The target is the sensory rhodopsin transducer of Aromatoleum aromaticum: MDPIGKRRWAIAEGYIPPSSPDASYELKSHEAACILNAGDRLAQIKITIFFTDREPAGPYLLTVPPRRTCHLRFDELDNPEPIPVNTPYSSVIESTVPVVVQHTRLDSRQAALALLTTIAYAD

The starting binder is a nanobody: QVQLQESGGGLVQAGGSLRLSCAASGSISRFQYMGWYRQAPGKQREFVAISDDGDTYYAGSVKGRFTISRDNAKNTVYLQMNSLEPEDTAVYYCNVQYRSQMYWGQGTQVTVSA

Computed backbone of the complex, before any changes:
Amino acid sequence: MDPIGKRRWAIAEGYIPPSSPDASYELKSHEAACILNAGDRLAQIKITIFFTDREPAGPYLLTVPPRRTCHLRFDELDNPEPIPVNTPYSSVIESTVPVVVQHTRLDSRQAALALLTTIAYAD
Amino acid sequence: QVQLQESGGGLVQAGGSLRLSCAASGSISRFQYMGWYRQAPGKQREFVAISDDGDTYYAGSVKGRFTISRDNAKNTVYLQMNSLEPEDTAVYYCNVQYRSQMYWGQGTQVTVSA
């Protein structure tokens, strides 16, 4: 039985808002990819970040074990380089096994908070 | 902040054994995953083994020869490498994950001579 998901994903939207001062980790502004590995094999993930006016950054590497999820914060990526705040970007996410990718952003610069989420594009 | 220090690499003859250690230090006392990758000259970094708090996973090329273990009290992960082959020659990198952040060590060289 094929596991749920796909091996190639893209998130065409990307933007890391600045954090509010003194925000707790959970309420700090962030941009995330939520990656579900519902299968029986380890997922090796490669992320490439695309910009409007420079060459892409990456690859960013991570592992999602079988029957696990990972909530990756783009604002916390730093190897090979950090993703700048206030900068539009897009991402391509590749996996060695099928996974499901969902995109989330929390913008906590105002007390009303702004949250968005979408499923990523799968090819 | 997380600092990772690998140790235990070296030169060994084929068929031999080595045990790698990776100690994590800093303000973080518990990791989601601890594991090992390796990179041979001219190749991409590749997965070797990963441990969470109850399960272990291995690359097919090392399964049965390598054993990963962790000591959570010391924030240390180990890789016991038996029946080493020249194809195991690489820089071995410790990897840990905490709050969806990935941290890497500087690497330790393992060289397996024929």

The site spans target strands carrying Leu61, Leu62, Thr63 and Leu72, loops carrying Leu42, Pro65 and Pro66, and the charged Arg68 and Glu76. The nanobody meets it with all three CDR loops and part of its framework. Numbering is sequential along each chain and follows no antibody scheme. Every structure and outcome here is computed, and no binding has been measured. Each round mutates the template, the best nanobody so far, and is compared with it.

Round 1 combines Tyr57Asp and Met102Gln. In CDR2, Tyr57 rests against target Pro65 and Pro66; in CDR3, Met102 covers target Leu61 and Leu62. Computed binding is about unchanged, so the template stays. Asp57 touches target Leu42 instead, while Gln102 keeps Leu62 and hydrogen-bonds to the Leu61 backbone, perhaps offsetting lost nonpolar contact.

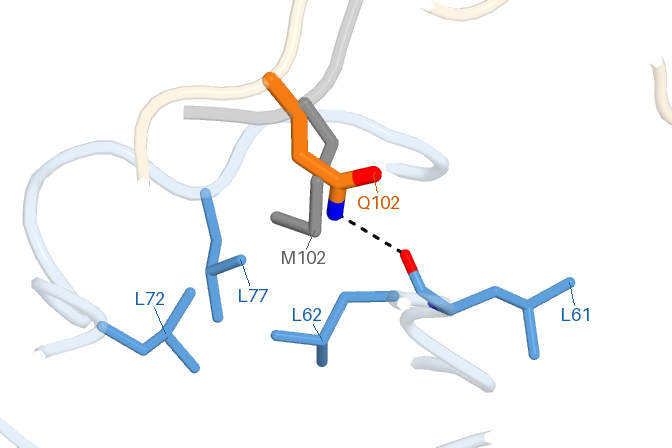
Met102Gln is shown with the old side chain gray, the new one orange, and target Leu61, Leu62, Leu72 and Leu77 blue. In every panel, a dashed line is a polar contact in that particular model; the text follows the consensus of the predictions, so the two can differ.

Round 2 tests Tyr57Asp alone, removing the ring that lies on the target prolines. The prediction is roughly level, and the mutation is set aside. Asp57 again meets target Leu42, which may compensate for leaving the prolines.

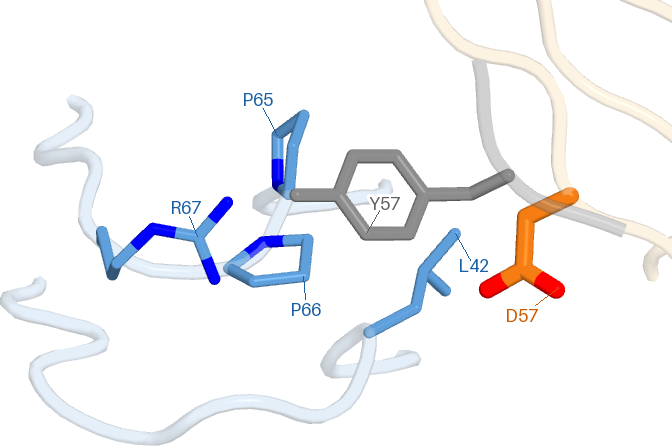
Tyr57Asp appears with target Leu42, Pro65 and Pro66.

Round 3 pairs Asp52Gln in CDR2 with Ser100Gly in CDR3. Asp52 only grazes target Arg68, and Ser100 touches target Leu72. Predicted affinity hardly moves, and neither is kept. Gln52 reaches target Pro65 and Arg68, while Gly100, lacking a side chain, makes little contact. Gain and loss may cancel.

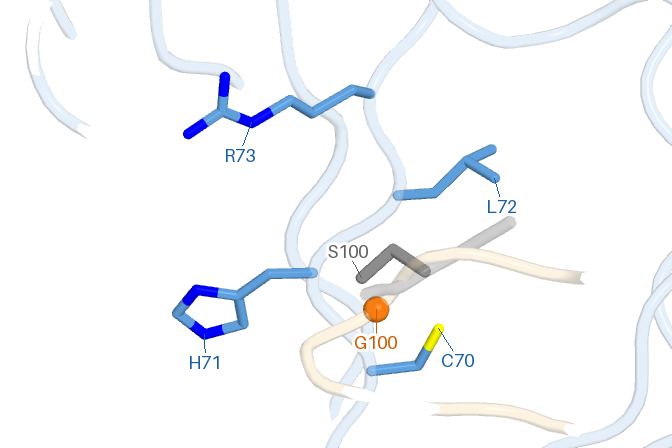
Ser100Gly is drawn beside target Cys70, His71 and Leu72.

Round 4 joins Asp53Gly, at a CDR2 position without lasting target contact, to Met102Gln, over target Leu61 and Leu62. The variant comes out about even in the prediction and is not adopted. Gly53 finds no partner and Gln102 still touches Leu62, so little seems to change at the interface.

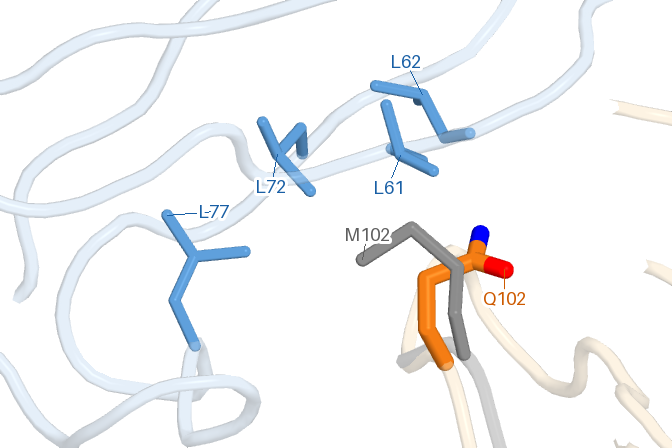
Met102Gln is shown near target Leu61 and Leu62.

Round 5 makes Ser100Trp and Gln101Asn in CDR3, where the old residues touch target Leu72 and Glu76, respectively. Computed binding goes up, and both mutations enter the template. Trp100 spreads across target Leu62, Cys70 and Leu72. Asn101 hydrogen-bonds to the target backbone at Glu76 and Asp78 and leans on Leu77. A ring plausibly suits the nonpolar patch, and a short amide the exposed backbone, but their contributions cannot be separated.

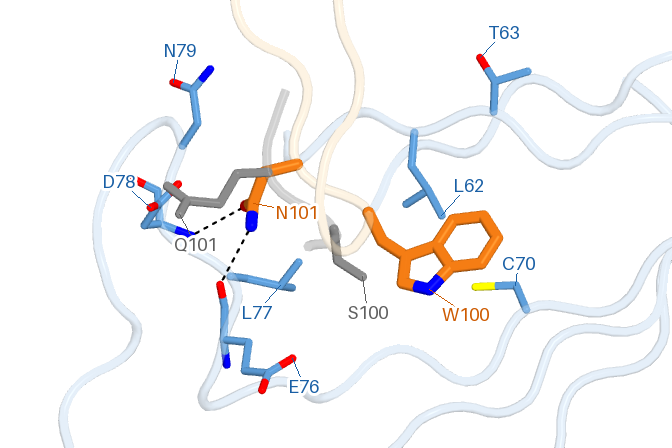
Ser100Trp and Gln101Asn appear with target Leu62, Cys70 and Glu76 through Asn79, the old binder overlaid on the new pose.

Round 6 introduces Tyr57Trp, where the tyrosine now touches target Leu42, Pro65 and Pro66. The mutation is expected to enhance affinity and is carried forward. Trp57 keeps only the prolines, and framework Tyr37 loses a hydrogen bond to target Gln44. Proline rings stack well against aromatic faces, so the broader indole probably makes a better partner.

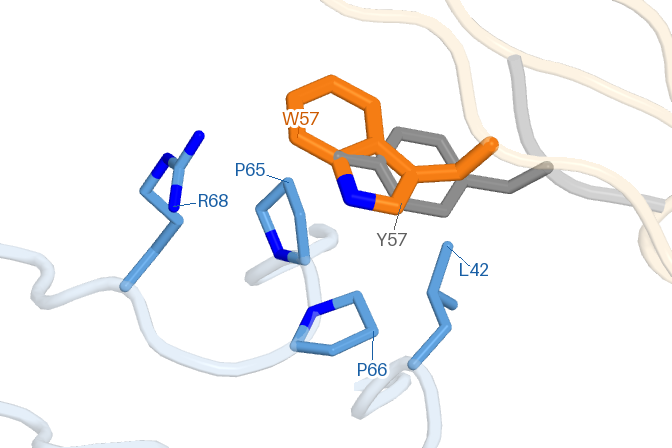
Tyr57Trp is drawn with target Leu42, Pro65 and Pro66.

Round 7 makes Tyr33Val in CDR1, replacing another ring that lies against target Pro65. Computed binding goes down sharply, and Tyr33 stays. Val33 merely brushes target Thr63 and Pro65, and binder Tyr37 loses its hydrogen bond to Thr63. Valine seems too short to fill the space, and a new salt bridge from binder Asp52 to target Arg68 does not make up the difference.

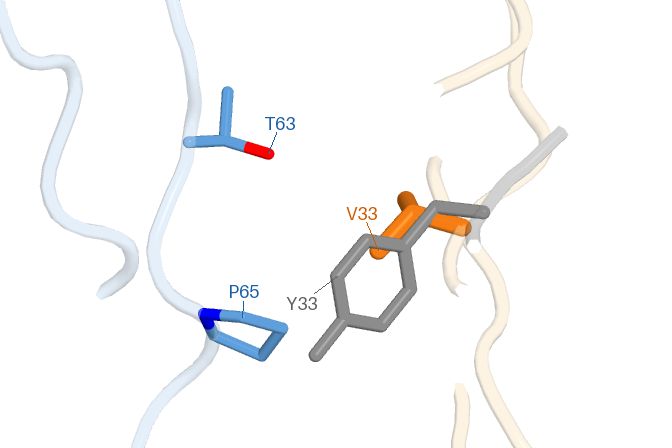
Tyr33Val is shown beside target Thr63 and Pro65.

Round 8 tries Ile50Val in CDR2, where isoleucine contacts target Leu42. The variant comes out behind in the prediction and is dropped. Val50 still touches Leu42, while some CDR3 contacts rearrange. One carbon fewer may loosen the fit, though the contacts give no clear explanation.

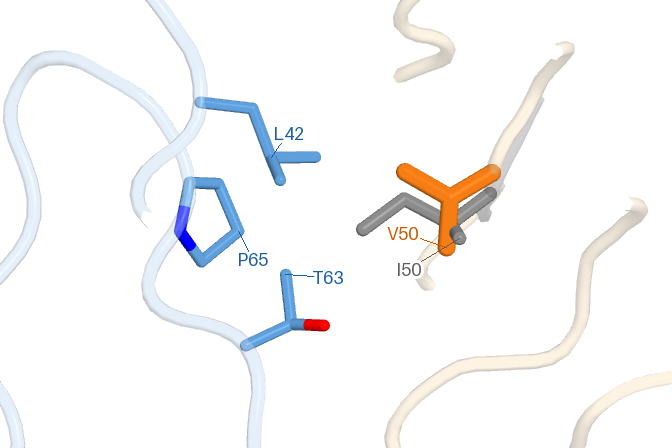
Ile50Val appears with target Leu42, Thr63 and Pro65.

Round 9 combines Tyr33Asp and Asn101Thr. Tyr33 meets target Pro65, while Asn101 now bonds to the target backbone at Glu76, Asp78 and Asn79. The pair is expected to reduce affinity greatly and is discarded. The variant cannot be placed reliably, so its contacts are unknown. A charge beside the proline, the loss of the amide, or both could be responsible.

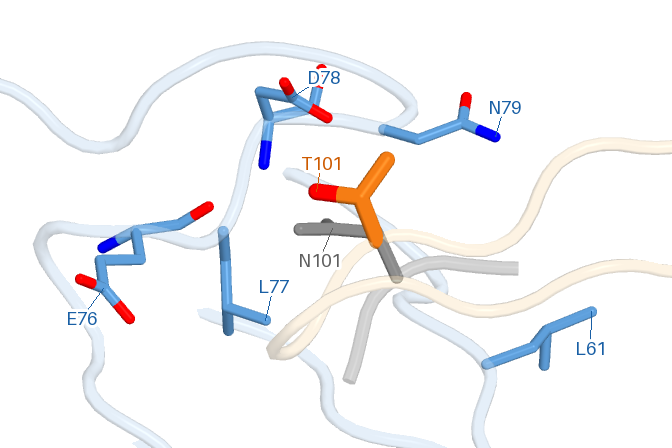
Asn101Thr appears with target Glu76 through Asn79, the variant overlaid on the earlier design's pose.

Round 10 makes Asn101Gln and Met102Gln. Asn101 holds that same backbone stretch, and Met102 lies across target Leu61, Leu62 and Thr63. Computed binding goes down, leaving the template as it is. The glutamines preserve most contacts and add hydrogen bonds to target Asp78 and Thr63, but binder Tyr103 loses its own bond to Asp78. The longer residue at 101 may disturb its neighbours, and new hydrogen bonds need not repay the cost of shedding water.

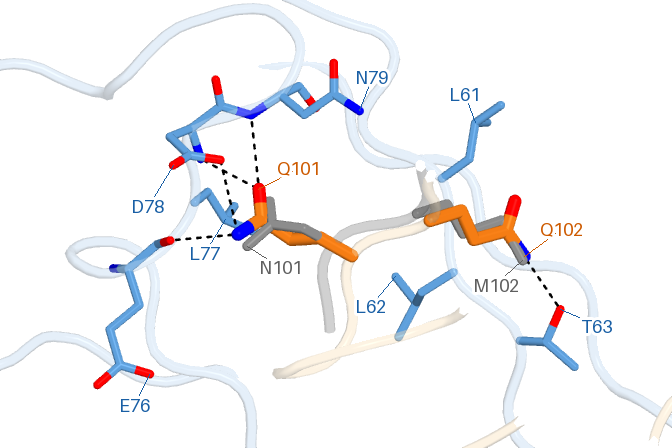
Asn101Gln and Met102Gln are drawn with target Leu61 through Thr63 and Glu76 through Asn79.

Round 11 pairs Arg99Thr with Asn101Tyr in CDR3. Arg99 forms a salt bridge with target Glu76, beside the backbone bonds of Asn101. This design falls behind in the prediction and is not kept. Thr99 has no stable partner, and Tyr101 touches target Tyr25 and Glu76 without those bonds. The nanobody shifts, breaking the salt bridge from its Asp55 to target Arg68, which suggests that the replaced polar contacts help position it.

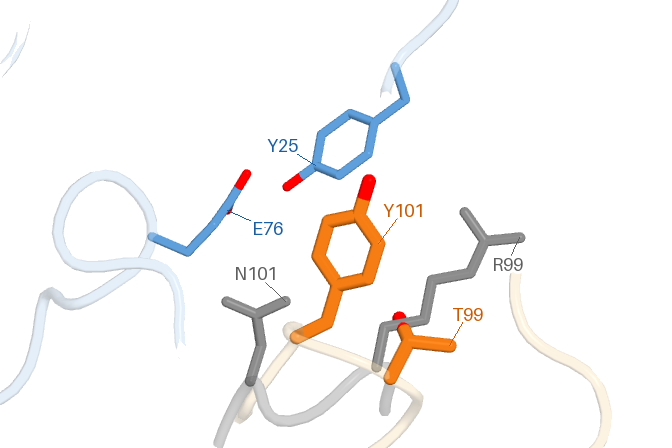
Arg99Thr and Asn101Tyr appear with target Tyr25 and Glu76, the old binder overlaid on the new pose.

Round 12 tests Gln97Glu and Met102Leu in CDR3. Gln97 touches target Leu62 and bonds to the Thr63 backbone, on the strand that Met102 covers. Computed binding holds about steady, and the template stays. Glu97 keeps those contacts and adds a hydrogen bond to Thr63, while Leu102 contacts target Leu61 and pairs with its backbone. Similar sizes probably make these exchanges tolerable.

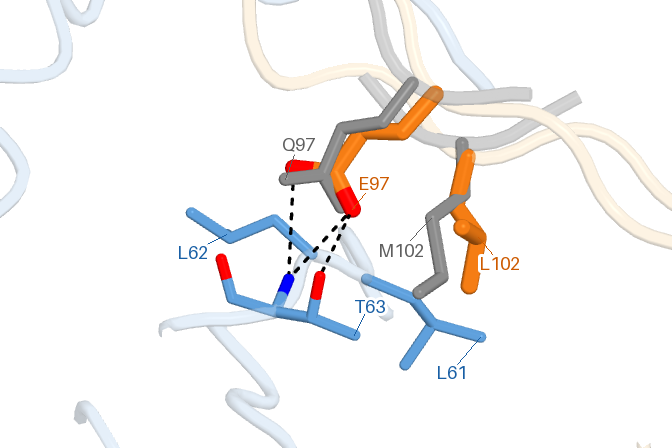
Gln97Glu and Met102Leu are shown with target Leu61, Leu62 and Thr63.

Round 13 makes Arg99Tyr alone, changing the salt-bridge partner of target Glu76. The variant comes out far behind in the prediction, so Arg99 remains. Tyr99 makes no lasting contact, and binder Trp100 slips off target Leu62. Arginine likely supplies a complementary charge and may also steady the loop.

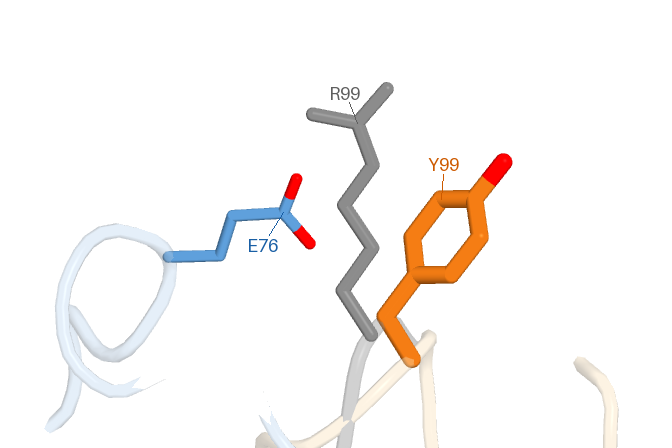
Arg99Tyr is drawn beside target Glu76.

Round 14 combines Trp57Tyr and Trp100Tyr. Trp57 covers the target prolines, and Trp100 covers target Leu62, Cys70 and Leu72. Computed binding goes down steeply, and neither mutation is kept. Tyr57 retains the prolines, while Tyr100 leaves Leu62 and extends to target His71, Arg73 and Glu76. Undoing round 6 probably explains part of the drop, and leaving Leu62 may add to it.

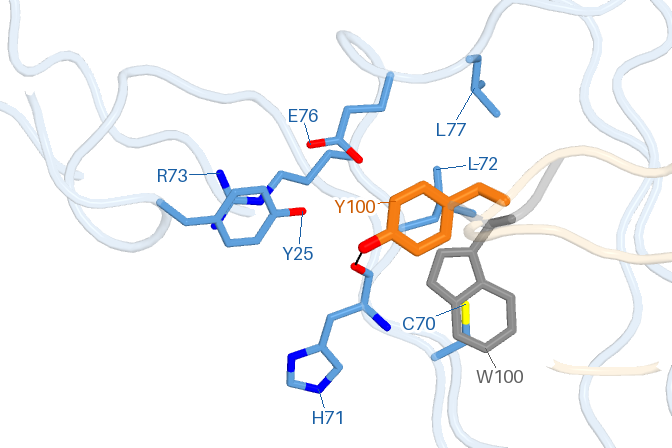
Trp100Tyr appears with target Cys70 through Arg73 and Glu76.

Round 15 pairs Phe31Tyr with Trp100Asn. Phe31, in CDR1, has no persistent target contact, while Trp100 occupies the nonpolar patch. The design comes out ahead in the prediction and becomes the template. Tyr31 also lacks a partner, and Asn100 keeps target Leu62 and Leu72. Target Thr63 gains a hydrogen bond from binder Gln97 and loses one from Tyr37. These contacts do not clearly explain the gain or assign it to either mutation, but they suggest that placement matters more than bulk at 100.

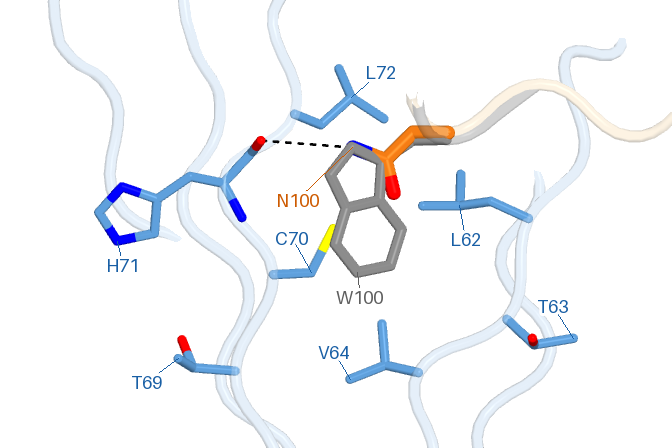
Trp100Asn is shown with target Leu62, Thr63, Cys70 and Leu72.

Round 16 makes Asn100Thr and Tyr103Asp in CDR3. Asn100 touches target Leu62 and Leu72, and Tyr103 hydrogen-bonds to target Asp78. Together they are expected to reduce affinity substantially, and the template stands. Thr100 turns to target Tyr25, His71 and Arg73, and Asp103 has no steady partner. The nanobody shifts, pulling its Ile50 and Gln97 from their contacts. Repulsion between Asp103 and target Asp78 may contribute, as may threonine's branched shape.

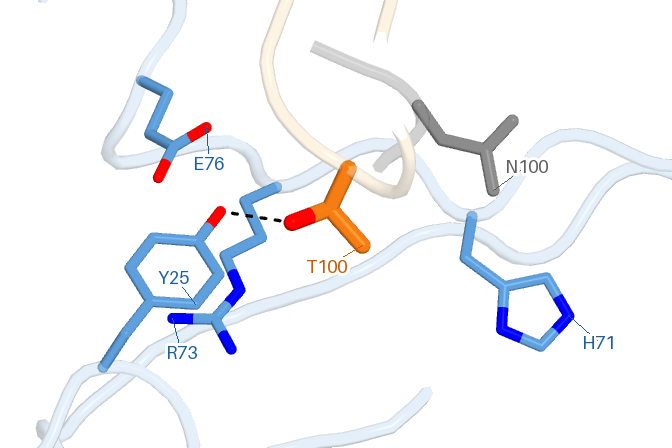
Asn100Thr appears with target Tyr25, His71 and Arg73, the old binder overlaid on the new pose.

The best design is the template from round 15, carrying Phe31Tyr, Tyr57Trp, Ser100Asn and Gln101Asn. It comes out far ahead of the start in the prediction, with a confidently modelled interface: QVQLQESGGGLVQAGGSLRLSCAASGSISRYQYMGWYRQAPGKQREFVAISDDGDTWYAGSVKGRFTISRDNAKNTVYLQMNSLEPEDTAVYYCNVQYRNNMYWGQGTQVTVSA

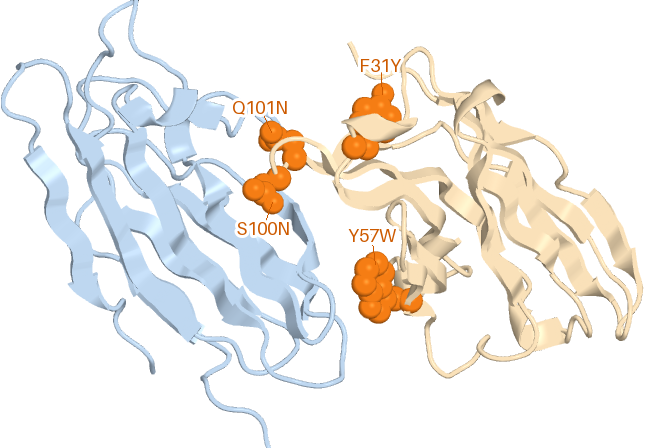
The final complex shows the target pale blue, the binder pale orange, and side chains that differ from the start as orange spheres.

The predictions favor a binder that sets aromatic rings, Tyr33 and Trp57, against the target's proline loop, with Ile50 on target Leu42 and Asp55 opposite target Arg68. In CDR3, they favor arginine at 99 near target Glu76, and a residue at 100 that reaches both target Leu62 and Leu72, as asparagine and tryptophan do. The short amide of Asn101 suits the target backbone at Glu76, Asp78 and Asn79, with Tyr103 bonding to Asp78. Binder positions 97 and 102 follow the target strand from Leu61 to Thr63 and tolerate some similarly sized replacements.

The predictions argue against smaller side chains at binder positions 33 and 50 and against removing the positive charge at 99. On the weaker evidence of paired mutations, they also disfavor replacing Asn101, putting tyrosine or threonine at 100, and placing an acid at 103.